# Mutating a minibinder against a YecA family protein

The target is a YecA family protein from a Gammaproteobacteria bacterium.

Target sequence: MQNFEQLDEMLIATGAGFRASECHGFLCALVCGNGQVQEEKIREYFLLDSDEIVNPDECFNQLKVLAEDIEAKMYSSDLDLELLLADEDDALAERSRSLAEWCQGFMSGLGLSGVKDEQIPAESQELIGDFYKIANLDAHDEGNKEDSEQGKDFALMELIEYVRMGTIYIFEDLQGNPENCQPEVLH

Starting binder: MYFDEEIFKLMARGMRVKRRGGNLQAFIEFMREEGYDLTEEEAEEALEEFQRLIEEYFEYVRRRFFR

Predicted starting complex, target first:
């Protein structure tokens, strides 16, 4: 799998207006909703209006590699998907921001996938609503908890695991049911 | 409430096998490969318990962070 720092630094260096965690969340949502990542949606969301991106073909190729890895882990791996987030050694605010960015990407990707709310089972709708709340968190608006730094770190790890397991659950809800996984566009 | 990631993965993998294989026997064979010999009754109970535990995990986290 791609290293967070390497991808994120490349995106910054190219002048992209998006970061590595947002890309990962977006692509995960496409796999959940469409069963695969269609290349046109990478271009549509990330590259279409980005005249400033240096080496857009390289950016596109890196996102394709990431998408292929996500697909492999969603389908053939026994649920070993890991969220592409700031490292555990990074400051708590950076790690929290990367999770919020991941969820922002997920919400955008799910919207672009075209899956309608009516098609989403109730538990997955609850999870998506929680992802939306995380996507709207501001690192500066963190509540004043008198938790130690270690207590805050543990809470973030629990939330990261919640999002990871929730994503796998949403994928299974949308693609794992033969009645819902209809390849009408494939002949 | 703390949730063991390995147990969650086992539960989710087992439920996927049941859904995609379309029958209880596929789940039983999966569980045997993971080291668990289950009767049909035990397999049905395990699937129900897996679903309940997964939903309890989500609700536990949801109460702590979103309600």
């Amino acid at each position: 799998m791609q290293n967070f720092e390497q991808l994120d630094e490349m995106l910054i260096a190219t002048g992209a207006g998006f970061r590595a965690s947002e890309c990962h969340g977006f692509l995960c949502a496409l796999v959940c909703g469409n069963g695969q990542v269609q290349e046109e949606k990478i271009r549509e969301y990330f590259l279409l209006d980005s005249d400033e991106i240096v080496n857009p073909d390289e950016c596109f190729n890196q996102l394709k590699v990431l998408a292929e890895d996500i697909e492999a882990k969603m389908y053939s791996s026994d649920l070993d998907l890991e969220l592409l987030l700031a490292d555990e050694d990074d400051a708590l605010a950076e790690r929290s921001r990367s999770l919020a960015e991941w969820c922002q990407g997920f919400m955008s990707g799910l919207g672009l996938s075209g899956v309608k709310d009516e098609q989403i089972p109730a538990e997955s709708q609850e999870l998506i609503g929680d992802f939306y709340k995380i996507a709207n968190l501001d690192a500066h608006d963190e509540g004043n908890k008198e938790d130690s730094e270690q207590g805050k770190d543990f809470a973030l790890m629990e939330l990261i695991e919640y999002v990871r397991m929730g994503t796998i659950y949403i994928f299974e809800d949308l693609q794992g049911n033969p009645e819902n996984c209809q390849p009408e566009v494939l002949h | 409430m703390y949730f063991d990631e390995e147990i969650f993965k086992l539960m989710a993998r087992g439920m996927r096998v049941k859904r995609r294989g379309g029958n209880l026997q596929a789940f039983i064979e999966f569980m045997r490969e993971e080291g668990y010999d289950l009767t049909e009754e035990e397999a049905e109970e395990a699937l129900e318990e897996f679903q309940r535990l997964i939903e309890e995990y989500f609700e536990y986290v949801r109460r702590r962070f979103f309600r």

All structures and outcomes here are computed predictions, and none has been checked by experiment.

## Step 1: E5N + R19L + F58I

Binder E5 pairs with target R164, R19 with target D173, and F58 nestles among target L127, Y162, M165 and Y169. What does replacing all three do?

Result: The modelled interface deteriorates, and the starting design stays the running best. No reliable pose emerges to show which mutation is responsible.

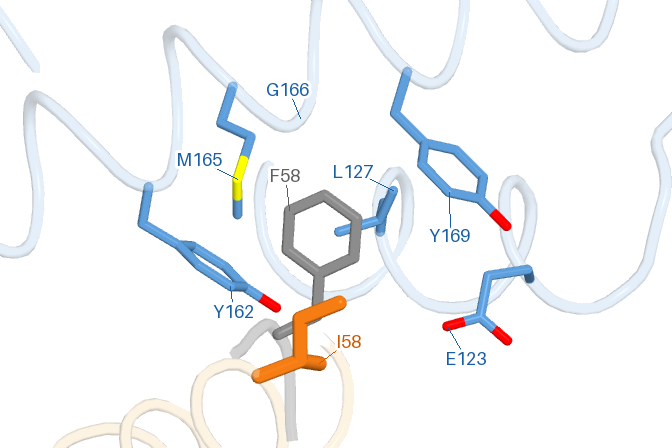
F58I beside target L127, Y162 and Y169, with the old side chain gray, the new one orange and target residues blue. The close-ups each come from a single predicted structure, whose polar contacts are dashed; a bond that most other predictions lack is treated as absent in the text.

## Step 2: E5A + F66L

Binder E5 also lies near the target's like-charged E82 and E161, while F66 covers target D130, K133, I134, L159 and Y162. How do smaller side chains fare?

Result: The pair is predicted to be tolerated, but is not kept. A5 makes no steady contact, while L66 retains target D130, I134 and L159, suggesting that a ring is optional there.

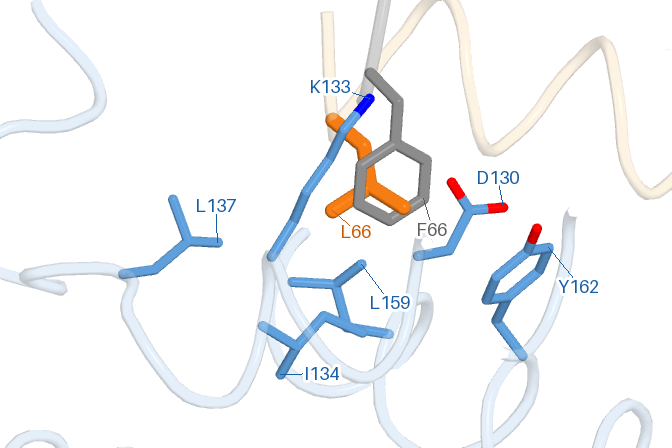
F66L beside target D130, I134 and L159.

## Step 3: Y2L + E5M

Y2, in a binder loop, rests on target F154, and E5 pairs with target R164. What happens when both become nonpolar?

Result: Predicted affinity holds about level, and the running best stands. L2 leaves the target and M5 leans on target E161, so neither original contact seems essential.

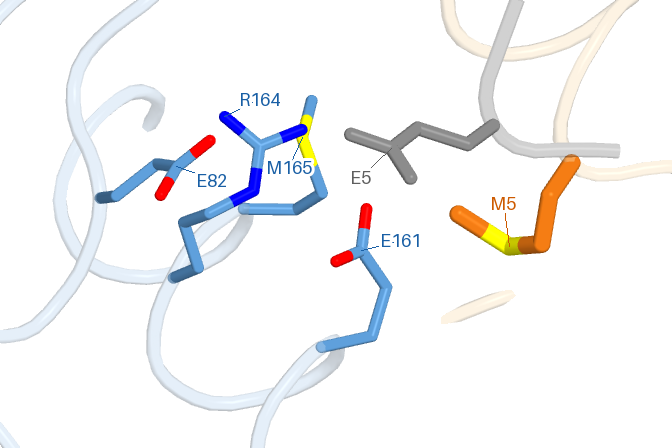
E5M near target E82, E161 and R164.

## Step 4: E5Y + F66W

Binder E5 faces target R164, and F66 lies against target I134 and L159. What do larger, aromatic replacements do?

Result: They are predicted to be harmless, and are not retained. Y5 lies on target E161, R164 and M165, and W66 keeps the phenylalanine's partners, implying room for a bigger ring.

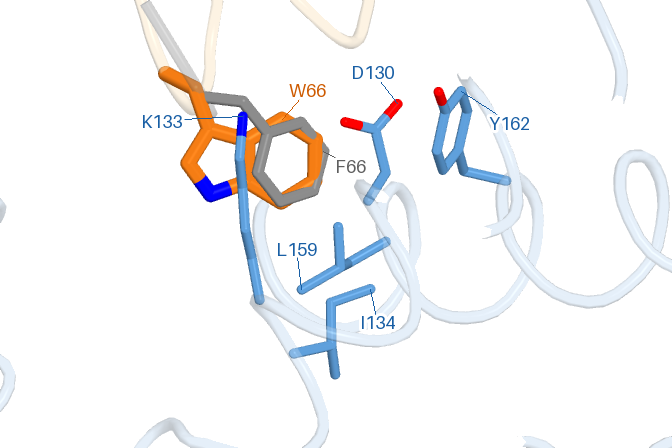
F66W beside target K133, I134 and L159.

## Step 5: K9P + Q51V + F66M

Binder K9 grazes target L79 and R164, Q51 hydrogen-bonds to target Y169, and F66 covers target I134. How does this trio of mutations fare?

Result: Predicted affinity decreases, and the trio is dropped. The pose is uncertain; proline may disturb the binder's first helix, but its effect is not isolated.

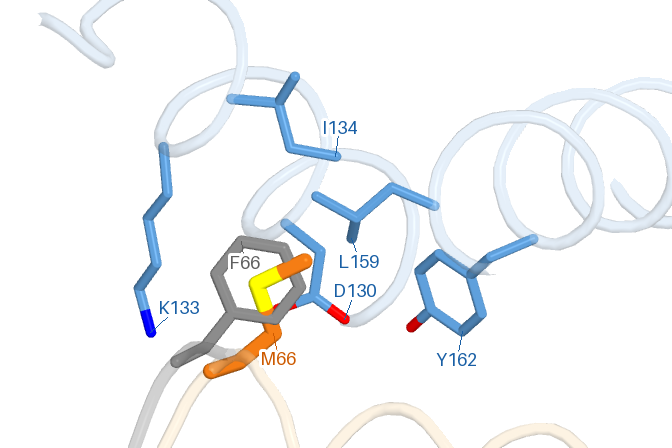
F66M beside target I134, L159 and Y162.

## Step 6: F8Y + Y57N

Binder F8 and Y57 both touch target M165, and Y57 also meets target Y162 and hydrogen-bonds to its backbone. What follows from adding a hydroxyl to one ring and replacing the other with an amide?

Result: The pair is predicted to be harmful and is discarded. The binder cannot be placed reliably, though poorer nonpolar cover for target M165 is a plausible cause.

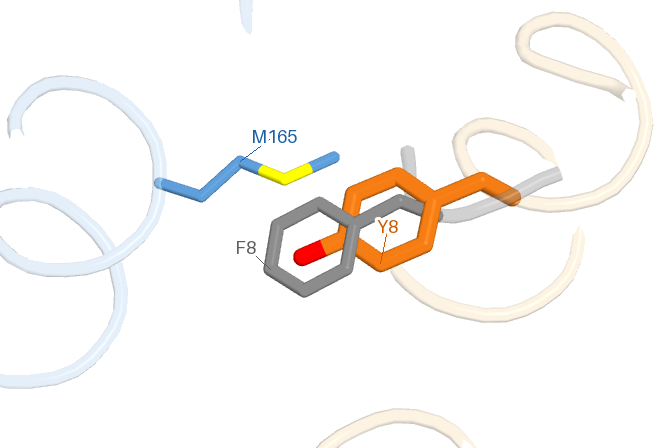
F8Y beside target M165.

## Step 7: R19P + F58D

Binder R19 engages target E172 and D173, and F58 sits against target L127, Y162 and Y169. What do proline and aspartate do here?

Result: The modelled interface deteriorates sharply, leaving no dependable pose, and neither is kept. Proline may strain the helix, and aspartate would put a charge into a largely nonpolar pocket.

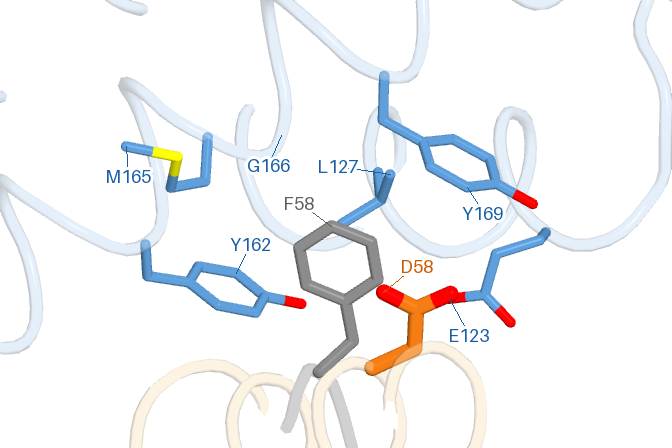
F58D, overlaid on the earlier pose, among target L127, Y162 and Y169.

## Step 8: R20N + R62I + R67H

Binder R62 forms salt bridges with target E123, E126 and D130 and a hydrogen bond with target Y162. R20 only brushes target Y75, and R67 has no steady partner. What if all three arginines are exchanged?

Result: Predicted affinity decreases greatly, so the arginines stay. There is no trustworthy pose, but losing R62's charge beside the acidic cluster is the likeliest reason.

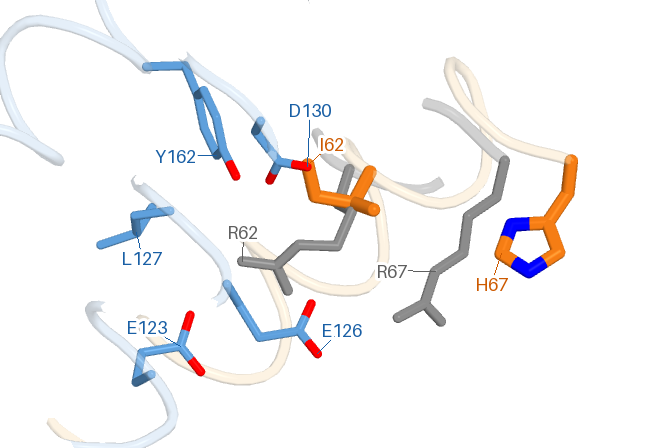
R62I + R67H, overlaid on the earlier pose, with target E123, E126 and D130.

## Step 9: Y2P + A12G

Binder Y2 touches target F154, and A12 just reaches target L79. How do proline in the loop and glycine in the helix fare?

Result: The modelled interface is about as good as before, and neither is adopted. P2 has no steady partner and G12 still skims target L79, again suggesting that Y2 is dispensable.

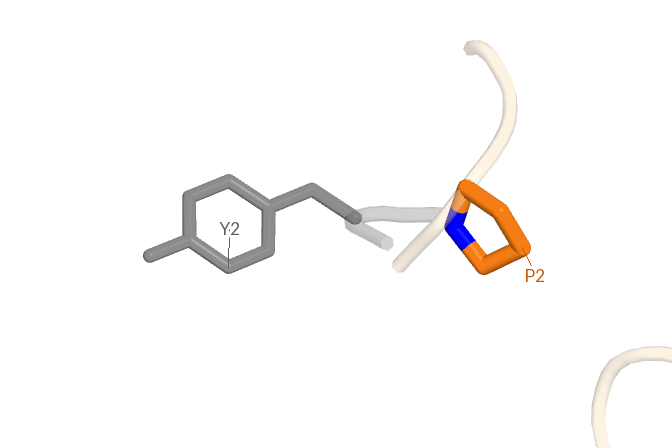
Y2P, with the old binder overlaid on the new pose and no target residue near enough to draw.

## Step 10: R20M + F66E

Binder R20 lightly touches target Y75, while F66 covers target D130, I134 and L159. What comes of removing one charge and adding another?

Result: The combination is predicted to be damaging and is set aside. Its pose is unresolved, but glutamate probably suits neither the nonpolar patch nor the target's acidic D130.

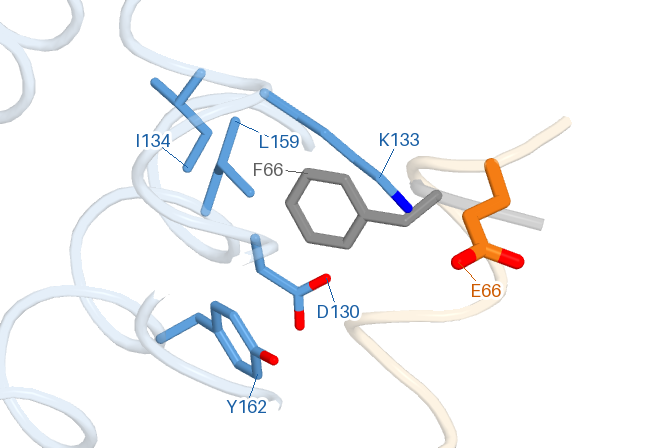
F66E, overlaid on the earlier pose, near target D130, I134 and L159.

## Step 11: R16L + F65Y

Binder R16 pairs with target E172 and hydrogen-bonds to the target backbone at M74 and Y75. F65 rests on target A155, E158 and L159. What do leucine and tyrosine change?

Result: The modelled interface improves, making this the running best. L16 lies against target S77 and E172, and binder A12 settles onto target L79. Y65 keeps the ring's packing and adds a hydrogen bond to target E158. Either mutation could account for the gain.

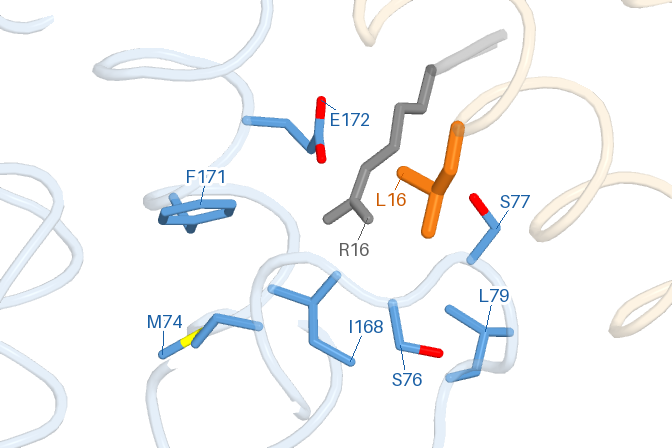
R16L beside target S77, L79 and E172.

## Step 12: A12E + F58Y

Binder A12 now touches target L79, and F58 lies against target Y162, G166 and Y169. How are a new carboxylate and hydroxyl received?

Result: They are predicted to be very harmful and are rejected. With no credible pose, one can only infer that either polar group may crowd a snug, nonpolar contact.

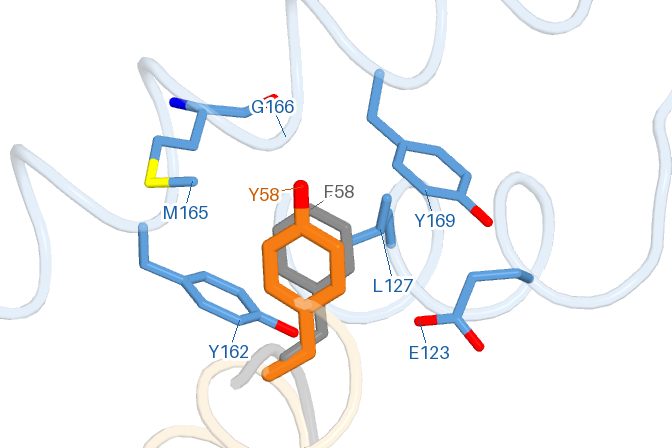
F58Y among target Y162, G166 and Y169.

## Step 13: R20Y + Y57H + R62Y

In the running best, binder R20 holds R16's former bonds to target M74, Y75 and E172. Y57 grazes target Y162, and R62 bridges target E123, E126 and D130. What do these aromatic substitutions do?

Result: Predicted affinity decreases steeply, and none carries forward. The placement is uncertain, but tyrosine cannot replace either arginine's salt bridges, which may explain the loss.

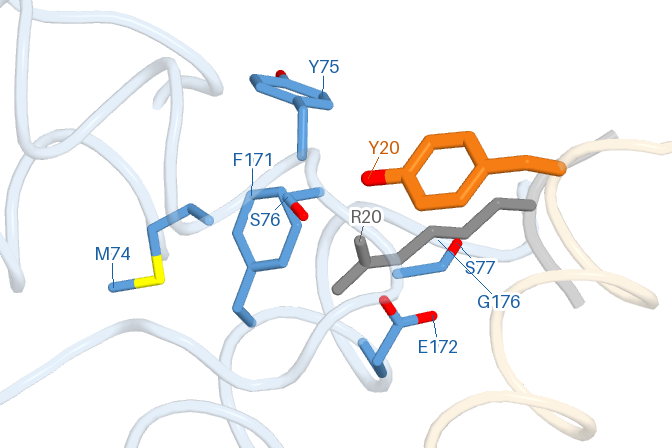
R20Y, overlaid on the earlier pose, near target M74, Y75 and E172.

## Step 14: K9E + E55L + F66L

Binder K9 skims target L79, E55 hydrogen-bonds to target Y169, and F66 covers target I134 and L159. How do a charge reversal and two leucines fare?

Result: The set is predicted to be advantageous and joins the running best. E9 meets target L79 and pairs with target R164, despite the nearby acidic E161. L55 rests on target E123. L66 keeps most of the ring's partners and makes a backbone hydrogen bond to target K133. Since F66L appears in the neutral step 2, the other mutations may matter more, though none is isolated.

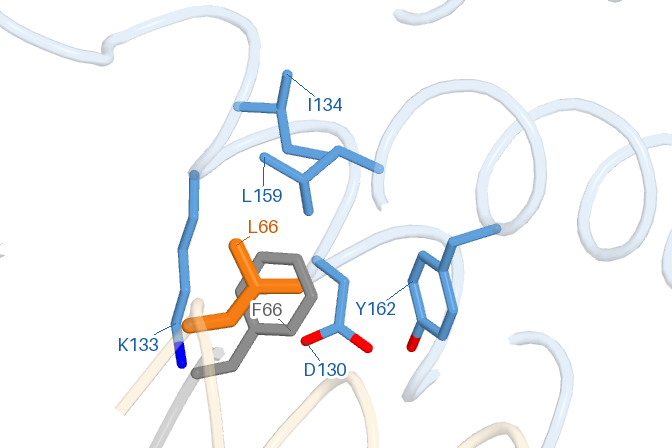
F66L beside target K133, I134 and L159.

## Step 15: V17R + V61I

Binder V17 just reaches target S77, and V61 touches target Y162. What happens when both grow?

Result: Predicted affinity increases, and both enter the running best. R17 hydrogen-bonds to the backbone of target S77 and pairs with target D78, while I61 spans target E158 and Y162. Charge pairing and fuller packing may both contribute.

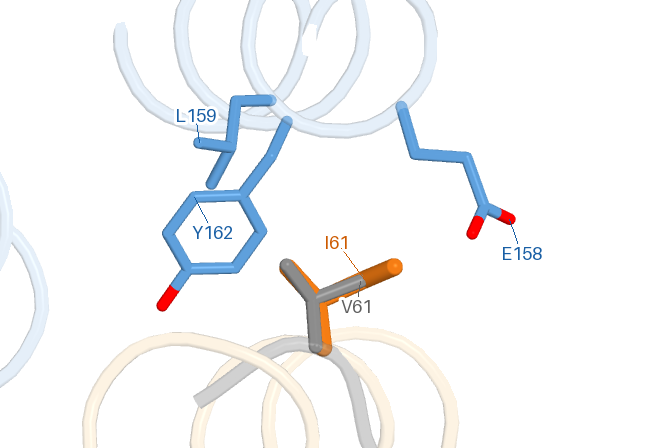
V61I beside target E158, L159 and Y162.

## Step 16: F58Y + L66K

Binder F58 occupies the pocket around target G166, and L66 covers target I134 and L159. What do more polar residues do here?

Result: The modelled interface deteriorates severely, and the running best stands. No clear pose forms. F58Y is suspect because step 12 shares it, but lysine on a nonpolar patch may also cost.

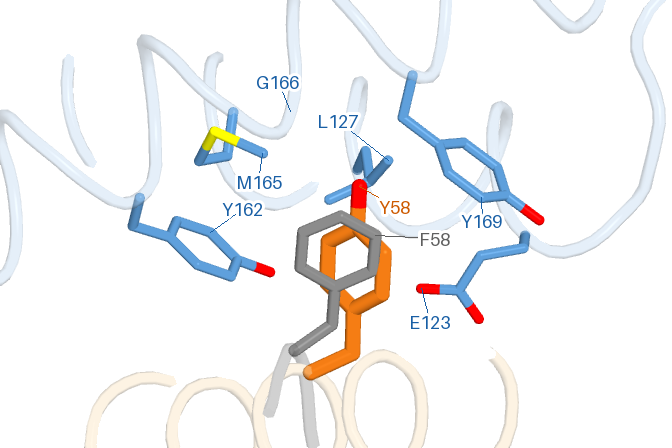
F58Y, overlaid on the earlier pose, among target L127, G166 and Y169.

## Step 17: R17Q + F58S

Binder R17 engages target S77 and D78, and F58 contacts target L127, Y162, M165 and Y169. How do smaller, uncharged residues compare?

Result: The pair is predicted to be highly damaging and is dropped. Q17 only grazes target S77, S58 retains just target Y162, and binder A12 and L16 lose their packing against target L79. An emptied pocket and a lost salt bridge probably outweigh binder Y60's new hydrogen bond to target E158.

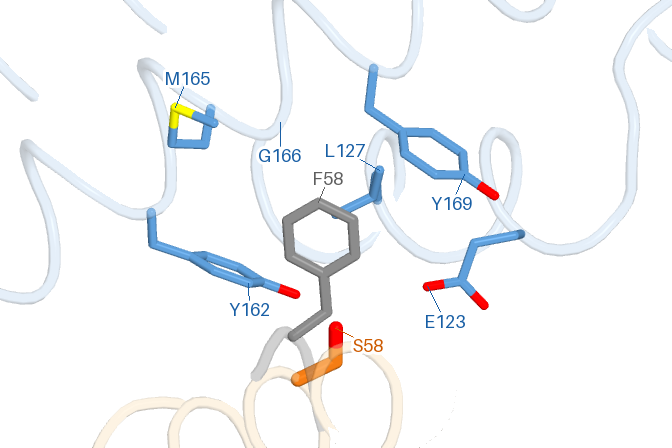
F58S among target L127, Y162 and M165.

## Step 18: F58W + Y65W

Binder F58 reaches target M165 and G166, while Y65 hydrogen-bonds to target E158. What does tryptophan do at both positions?

Result: Predicted affinity decreases by a wide margin, and neither is kept. W58 stays against target L127, Y162 and Y169 but loses M165 and G166, and W65 loses target E158. The larger rings probably seat poorly, though their effects cannot be separated.

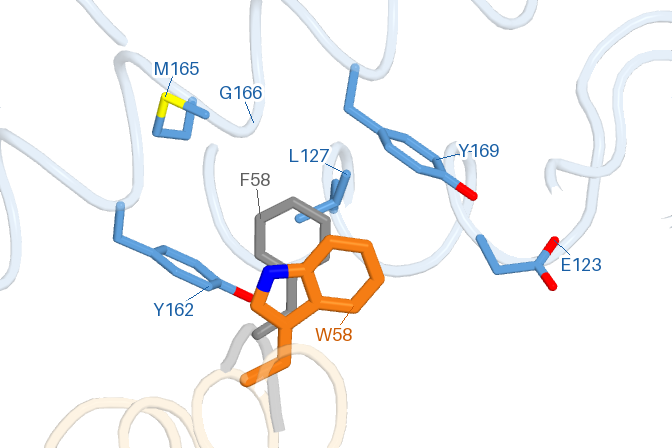
F58W among target L127, Y162 and Y169.

## The final design

The best design comes from step 15 and carries K9E + R16L + V17R + E55L + V61I + F65Y + F66L. Its modelled interface is confident and far better than the starting one.

Final binder: MYFDEEIFELMARGMLRKRRGGNLQAFIEFMREEGYDLTEEEAEEALEEFQRLILEYFEYIRRRYLR

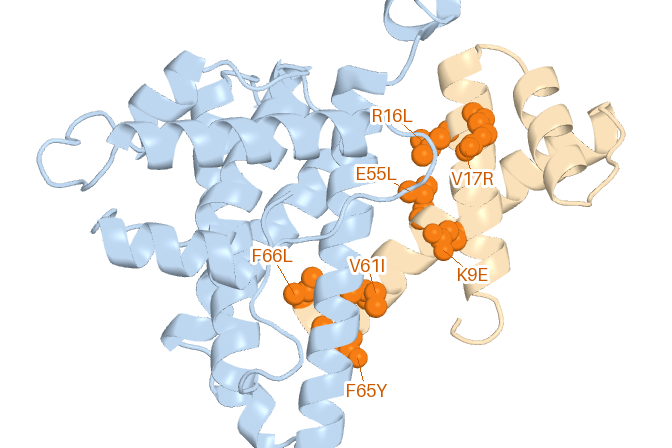
The final complex, with the target pale blue, the binder pale orange and the mutated side chains as orange spheres.

## What this target wants from a binder

Because the mutations come in groups, preferences at single positions are inferences. On the binder's third helix, the predictions favor phenylalanine at 58, in the pocket lined by target L127, Y162, M165, G166 and Y169, and arginine at 62, facing target E123, E126 and D130. Nearby they favor isoleucine at 61 and tyrosine at 65, both reaching target E158. Position 66 suits a hydrophobic residue such as leucine, phenylalanine or tryptophan.

On the first helix, they favor alanine at 12 and leucine at 16 against target L79, with arginines at 17, 19 and 20 meeting target D78, E172 and nearby backbone. Binder positions 2 and 5 appear permissive.

The predictions argue against replacing F58, since every variant with isoleucine, aspartate, tyrosine, serine or tryptophan there fares worse. They also disfavor a charge at 66, the loss of Y57 or R62, and proline within the first helix.